A helical minibinder against the chemotaxis protein CheV

The target was CheV from Campylobacterales, possibly only part of the protein: MQMYFDTMQKHEDIHASVDYMTRSHLRNVMQLAIFHTSNRQLYAINISKIQSFVIKEEVEMLQSPTKNPYVIGMVNLRGEVISVVDFDLWIGESADMDEKRIIIICNYNQKKIGILVRDILKIEEKQSTELTVPGNKDPKISYVTMVDTESGKRSCIIFDAEKLLFDTHLGTDIGKTTIYDIDTYEMHEKISSNKKVLIAEDSQIVIEKLHQFFTKTDLDYEIYDNGEVLIERIRELGPEPIGLIVTDIEMPVRNGYQVIKFLKSEKEFASIPVLSLTSMTNQGVLDKVRQLGAIDLINKSDLDKLFNYLKTILHKERNL

The starting design was a minibinder of 64 residues: QSVKEEAEEEFEELLKRVAKRTGMDRDEVREIRREFNERVDEVDEEDPHPVILEIMLALIRFLR

Predicted structure:
């Protein structure tokens, strides 16, 4: 039996790694929990989405009332009932349930969801240059990277958590119209402006839904799939034609915090309003985006709030 | 509650379960908790979340 202290002492650079990791919101990096499927394929999730890990055998799995094919049940953690997604089922693997031992507890929309996986290999930091966008677009895949294992370097898939939320219907909120329900969203008035809206979002499913949303407006808009390309576009345009920036937070090339910091640290851009649009709304994220100078943090589950901000910010802003 | 406080509660619950399952004595539990607190304090309070998750993983591996 290996003592915990021996494990931590063997990671001599853990103090330096921890210091580097805790400042990652200001760097071009992504901190990943690497996990196995039942077929020992490697996948990863950004740890900013993770609340905790639970051992499946330590909790009672209750039957879910939903009929979603990927939701296998629920667990009760200290009075909170959490739906559990079988990751293997979601990616289309057929696998033995006895091989799945860890539930990753994730925070979305002020709720928790569980993702059942085989095992967690490690937490690892990846530079944005270590992430590749696959040539054949699969909406479940955000990036591919390489991970060192005992058997050598292996490919690892960073899955699109927004696509998982969409497919499982766990990204919804009662009484609100989510970005995922845009097909049924009725926009009762048009917004017009002579200013552009620039958007950064790296999830293909969210980009698709944002196009559907903004197509229902009369606004001139552009969507970019990373923060660096967005910043480059902002510099190219200059401040005058830009009425609003909308940025997701969790992006590897330039994250939303870095986008906000860039805008607010540059005098010529500092007056441009900035909104964050995210699936992860908590007080810590809200405080940080406001501290950096964003107007607000908007949940992707609340299209009415987004629409109202567009109306308030852009209505008559540039009528000379 | 803050994300840090909630994660610390998760650590304590996991530590208790691991200690019970493995028969870990009070001195071992105290030493693990001391190491946890020391490492969390070393991150300048900006965001200890990655450290907390890594320690939780180490505890889970201890059961394997």
């Amino acid at each position: 039996m290996q003592m915990y202290f021996d494990t931590m002492q063997k990671h001599e650079d853990i103090h330096a790694s921890v210091d580097y990791m805790t400042r990652s919101h200001l760097r071009n990096v992504m901190q990943l929990a690497i996990f196995h499927t039942s077929n020992r394929q490697l996948y990863a999730i950004n740890i900013s989405k993770i609340q905790s890990f639970v051992i499946k055998e330590e909790v009672e799995m209750l039957q879910s009332p939903t009929k979603n094919p990927y939701v296998i049940g629920m667990v009760n953690l200290r009075g909170e009932v959490i739906s559990v997604v079988d990751f293997d089922l979601w990616i289309g693997e057929s696998a033995d349930m006895d091989e799945k031992r860890i539930i990753i507890i994730c925070n979305y929309n002020q709720k928790k969801i569980g993702i059942l996986v085989r095992d967690i290999l490690k937490i690892e930091e990846k530079q944005s240059t270590e992430l590749t966008v696959p040539g054949n677009k699969d909406p479940k895949i955000s990036y591919v990277t390489m991970v060192d294992t005992e058997s050598g370097k292996r490919s690892c898939i960073i899955f699109d958590a927004e696509k998982l939320l969409f497919d499982t219907h766990l990204g919804t909120d009662i009484g609100k119209t989510t970005i995922y329900d845009i097909d049924t969203y009725e926009m009762h008035e048009k917004i017009s402006s002579n200013k552009k809206v620039l958007i950064a979002e790296d999830s293909q499913i969210v980009i698709e839904k944002l196009h559907q949303f903004f197509t229902k407006t009369d606004l001139d808009y552009e969507i970019y799939d990373n923060g660096e390309v967005l910043i480059e576009r902002i510099r190219e345009l200059g401040p005058e034609p830009i009425g609003l920036i909308v940025t997701d937070i969790e992006m590897p090339v330039r994250n939303g915090y870095q986008v906000i910091k860039f805008l607010k640290s540059e005098k010529e851009f500092a007056s441009i309003p900035v909104l964050s649009l995210t699936s992860m709304t908590n007080q810590g994220v809200l405080d940080k985006v406001r501290q950096l100078g964003a107007i607000d943090l908007i949940n992707k589950s609340d299209l009415d709030k987004l629409f109202n901000y567009l109306k308030t910010i852009l209505h008559k802003e540039r009528n000379l | 509650q803050s994300v840090k406080e909630e994660a610390e509660e998760e650590f304590e619950e996991l530590l208790k379960r691991v200690a019970k399952r493995t028969g870990m004595d009070r001195d071992e539990v105290r030493e693990i908790r001391r190491e946890f607190n020391e490492r969390v304090d070393e991150v300048d309070e900006e965001d200890p979340h990655p450290v907390i998750l890594e320690i939780m993983l180490a505890l889970i591996r201890f059961l394997r």

The binder's third helix lay against the target's Ile47, Ile50, Phe53, Ile55, Ile120 and Ile123. Its first helix formed salt bridges with the target's Glu58, Arg78 and Lys112, and its second ran along the target's Tyr4, Met8 and His15. All structures and outcomes here were computed, so each verdict reflects a prediction and not an experiment. Every mutant was made from, and compared with, the running best.

Replacing Glu10 with Leu in the binder's first helix gave a poorer predicted binder. The glutamate had touched the target's Ser52 and paired with its Arg78. The mutant could not be placed reliably, but the loss of that charge pair was a plausible cause.

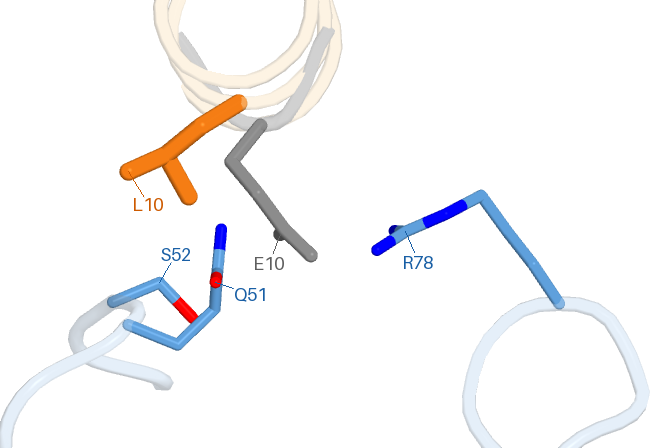
Glu10 to Leu, overlaid on the earlier pose near the target's Gln51, Ser52 and Arg78, with the old side chain gray, the new one orange and target residues blue. Only one of the repeated predictions is pictured each time, with dashes for its possible hydrogen bonds; the text counts only contacts that most of the models share.

Leu57 to Arg and Leu63 to Ile, both in the third helix, together scored far below the starting design. Leu57 had rested on the target's Phe53, Ile120 and Ile123, and Leu63 on its Ile55. No dependable binding mode emerged. Burying a charge among nonpolar groups was the likelier problem, although the replacements were not separated.

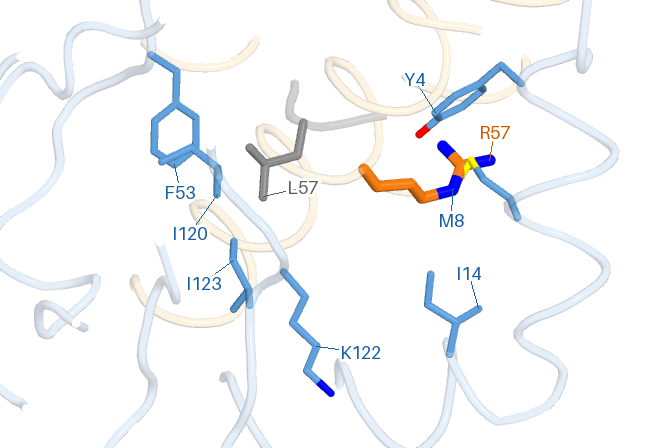
Leu57 to Arg, overlaid on the earlier pose near the target's Phe53, Ile120 and Ile123.

With Leu57 to Ile alone, predicted affinity increased greatly. Isoleucine kept the leucine's partners and also reached the target's Lys122, while the binder's Met56 gained contact with the target's Phe53. Branching nearer the backbone apparently fitted this hydrophobic patch better. The mutant became the running best.

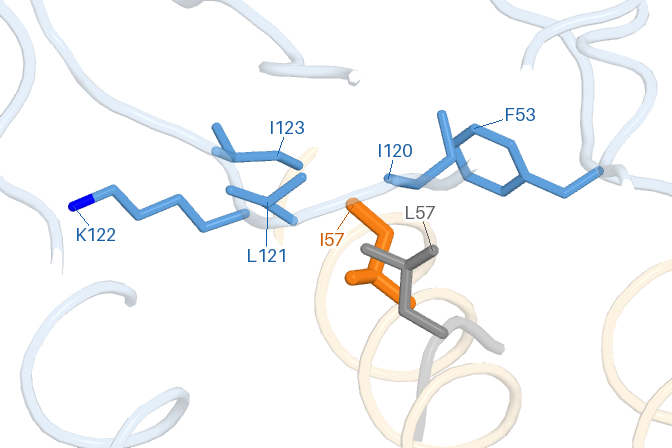
Leu57 to Ile among the target's Phe53, Ile120, Lys122 and Ile123.

Val51 to Arg, earlier in the same helix, scored below the running best. Arginine retained the contact with the target's Val18 and added its Ile14, but hydrogen bonds from the binder's Arg39 and Glu54 disappeared. A long, charged chain probably suited these nonpolar neighbors less than a compact one.

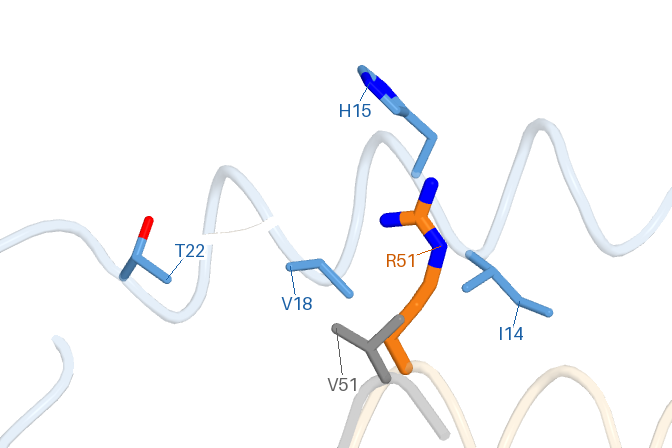
Val51 to Arg beside the target's Ile14 and Val18.

Glu54 to Arg, also in the third helix, left predicted affinity about the same, and glutamate stayed. Both residues lay against the target's Ile123. Arginine gave up a hydrogen bond to the target's Ser17, but bonded to the backbone of Ile123 and touched the target's Met21, perhaps an even exchange.

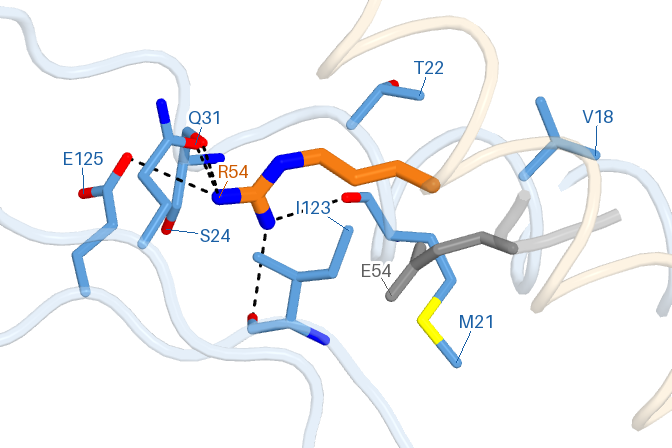
Glu54 to Arg near the target's Met21 and Ile123.

Arg61 to Tyr, near the end of that helix, made a far poorer predicted binder. Arginine had formed a salt bridge with the target's Asp119, donated a hydrogen bond to its Ile120 backbone and leaned on its Leu121. Tyrosine met the target's Thr7 instead, and the loss of those polar anchors probably explained the drop.

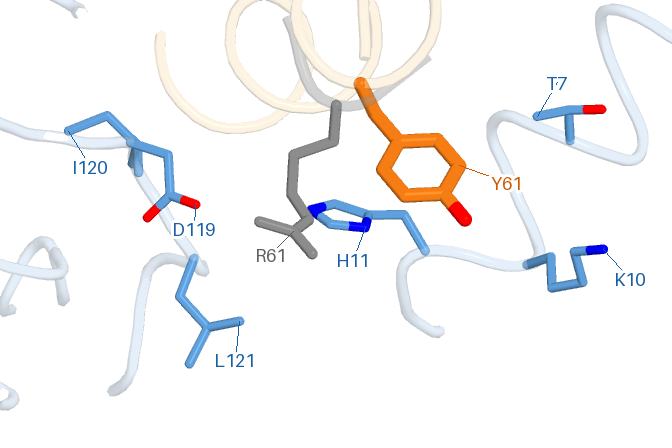
Arg61 to Tyr with the target's Thr7, Asp119, Ile120 and Leu121.

Predicted affinity decreased with Glu54 to Tyr. The ring touched the target's Ser17, Met21 and Ile123, but the hydrogen bond to Ser17 was gone. Since arginine had been tolerated, this position may have preferred a flexible polar chain to a rigid ring.

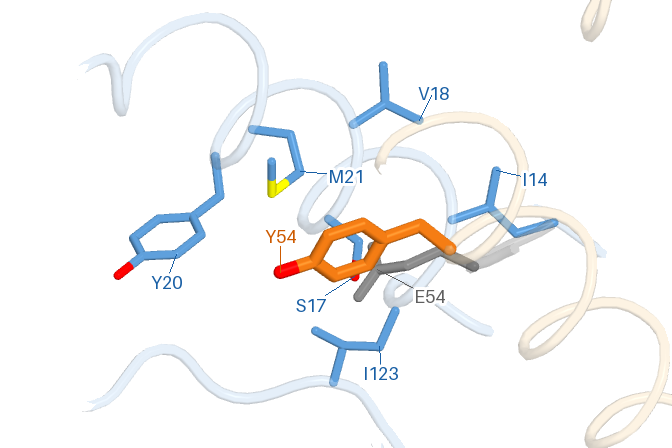
Glu54 to Tyr against the target's Ser17, Met21 and Ile123.

Ile60 to Ala, in the third helix, scored far below the running best. Isoleucine had spanned the target's Phe53 and Ile102, whereas alanine reached only Phe53. The smaller side chain presumably left a gap in the hydrophobic packing.

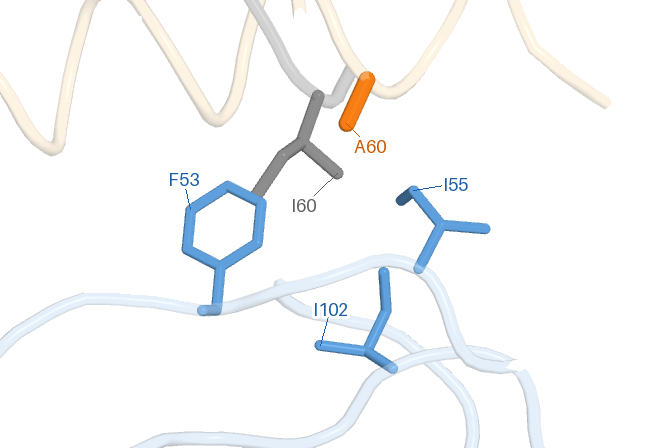
Ile60 to Ala near the target's Phe53, Ile55 and Ile102.

Arg39 to Lys, in the second helix, made no appreciable difference to the prediction. Lysine preserved the positive charge and the hydrogen bond to the target's His15, and also touched its His11.

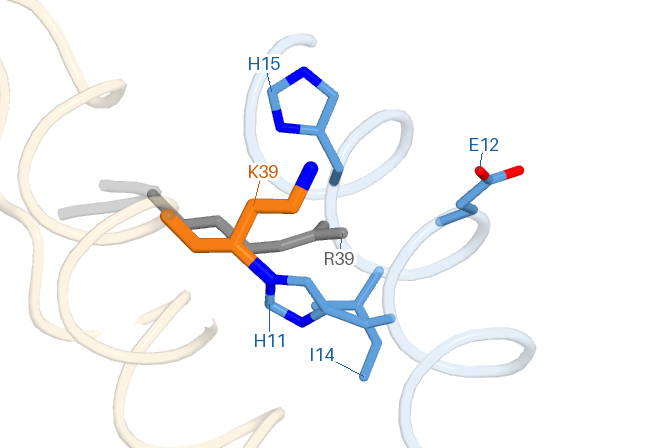
Arg39 to Lys beside the target's His11 and His15.

Arg39 to Ile likewise scored level with the running best. Isoleucine lost the target's His15 and only grazed its Ile14, suggesting that the bond to the histidine contributed little. Arginine was retained.

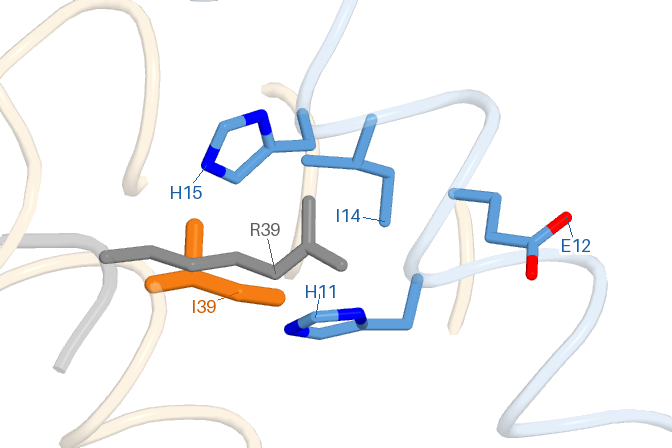
Arg39 to Ile near the target's Ile14 and His15.

Replacing Arg17 with Ser in the first helix produced a better predicted binder. Arginine had held the target's Glu58 by a salt bridge and a backbone hydrogen bond; serine simply touched it. The binder shifted, however, so that its Lys20 paired with Glu58 and its Arg21 settled against the target's Ile55 and Glu57. The shorter side chain may have allowed this reseating, and the mutant became the running best.

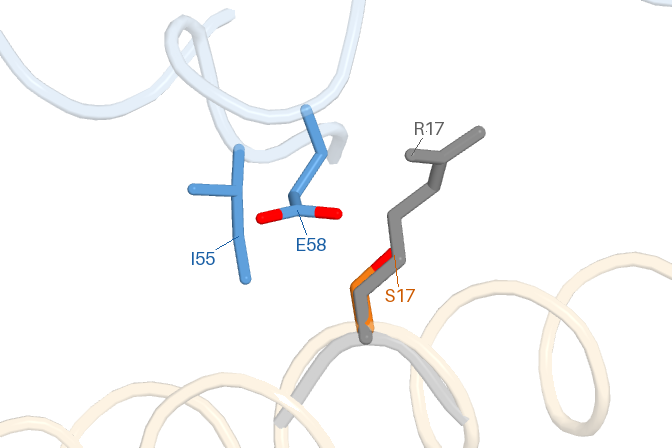
Arg17 to Ser near the target's Ile55 and Glu58, with the old binder overlaid on the new pose.

When Glu10 to Leu was combined with Ile60 to Trp, predicted affinity decreased sharply. Leucine lost the hydrogen bond to the target's Gln51 and the salt bridge to its Arg78. Tryptophan spread over more of the target and hydrogen-bonded to its Asp119, but the binder moved and its Lys20 parted from the target's Glu58. The bulky ring may have displaced it, although Leu10 had already been unfavorable alone and the blame could not be divided.

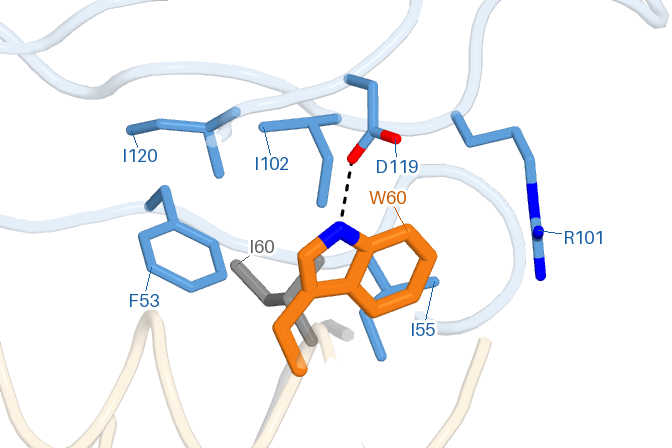
Ile60 to Trp among the target's Phe53, Ile55, Arg101, Ile102, Asp119 and Ile120.

Glu10 to Asp, together with Glu35 to His in the second helix, scored above the running best. Aspartate kept the bonds to the target's Gln51 and Arg78, and the binder's Glu9 now also paired with Arg78. Histidine lay on the target's Met8, where glutamate had met its Gln2 and Phe5. Either change could have been responsible, and both were carried forward.

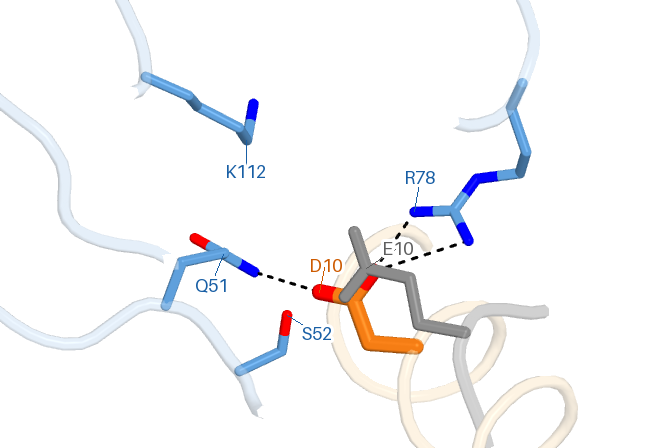
Glu10 to Asp beside the target's Gln51, Ser52 and Arg78.

Ile55 to Leu, in the binder's third helix, was neutral in the prediction and was not kept. Isoleucine had made no consistent contact and leucine merely brushed the target's Met8, so little was exchanged.

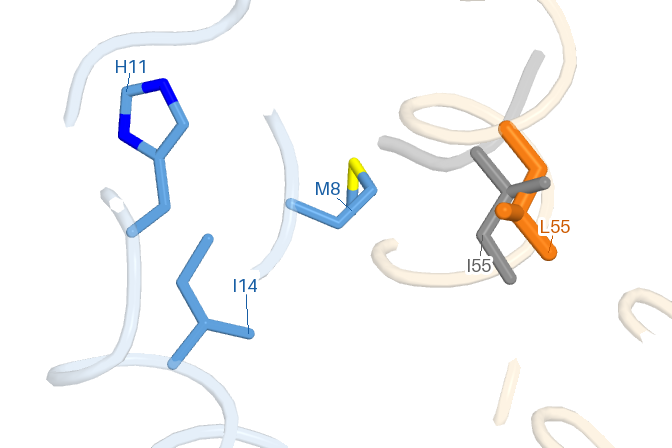
The binder's Ile55 to Leu near the target's Met8, His11 and Ile14.

Asp47 to Asn, in the loop before the third helix, combined with Glu54 to Arg, left predicted affinity essentially unchanged. Asparagine lost a marginal contact with the target's Thr22, while arginine stayed on its Ile123 and again reached its Met21. Neither was retained.

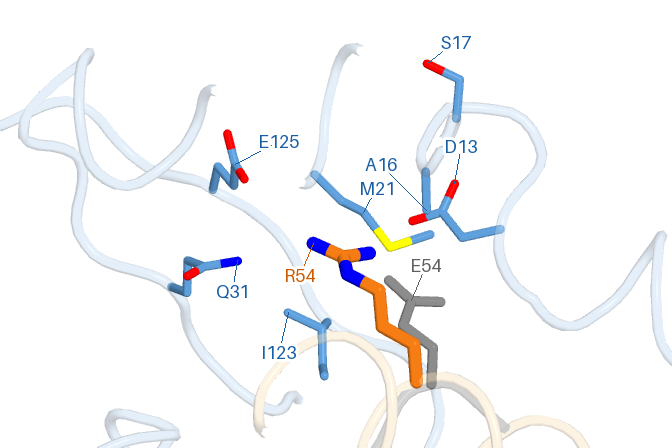
Glu54 to Arg near the target's Met21 and Ile123.

His49 to Gln, at the start of the third helix, scored about even with the running best, and histidine stayed. Histidine had hydrogen-bonded to the target's backbone at Ile47 and Ile50; glutamine did so at Ile50 and Gln51. Either polar side chain seemed able to serve.

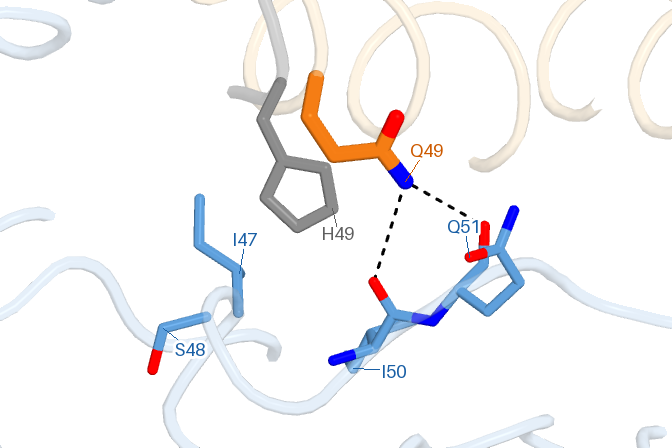
His49 to Gln beside the target's Ile47, Ile50 and Gln51.

Arg61 to Leu was a poorer predicted binder. Leucine could not replace the hydrogen bond to the target's Ile120 backbone and made only glancing contact with that residue and Leu121. As with tyrosine, arginine's reach and bonding appeared to be missed.

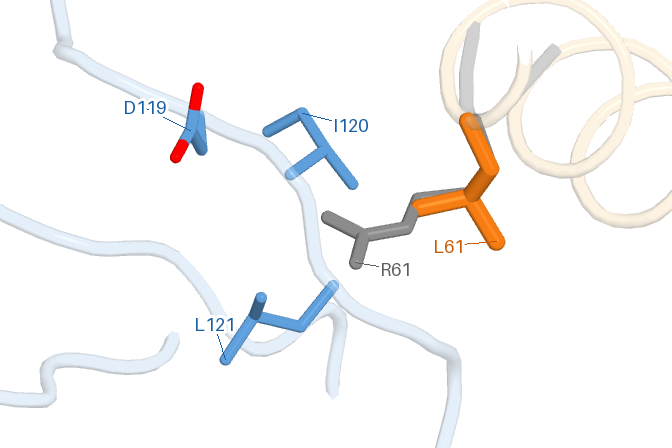
Arg61 to Leu near the target's Asp119, Ile120 and Leu121.

The best design overall combined Glu10 to Asp, Arg17 to Ser, Glu35 to His and Leu57 to Ile. It was a far better predicted binder than the start, with a confidently modelled interface: QSVKEEAEEDFEELLKSVAKRTGMDRDEVREIRRHFNERVDEVDEEDPHPVILEIMIALIRFLR

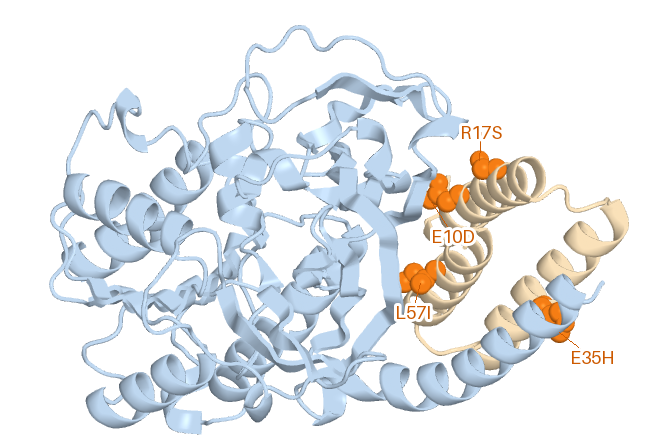
The final complex, with the target pale blue, the binder pale orange and side chains that differ from the start as orange spheres.

The predictions favored a third helix with well-fitted aliphatic side chains: Ile57 on the target's Phe53, Ile120 and Ile123, and Ile60 on its Phe53 and Ile102. Around this core they favored Arg61 reaching the target's Ile120 backbone, an acid at binder position 10 facing the target's Arg78, and a small Ser17 with Lys20 and Arg21 engaging the target's Glu58. The binder's His35 on the target's Met8 was supported only in combination with Asp10. Binder positions 39, 49 and 55 tolerated the replacements tried, and position 54 accepted a flexible chain of either charge.

The predictions argued against leucine at binder position 10, arginine at 51, tyrosine at 54, alanine at 60 and leucine or tyrosine at 61. Arginine at 57 and tryptophan at 60 also looked unfavorable, although each was tried only alongside another replacement.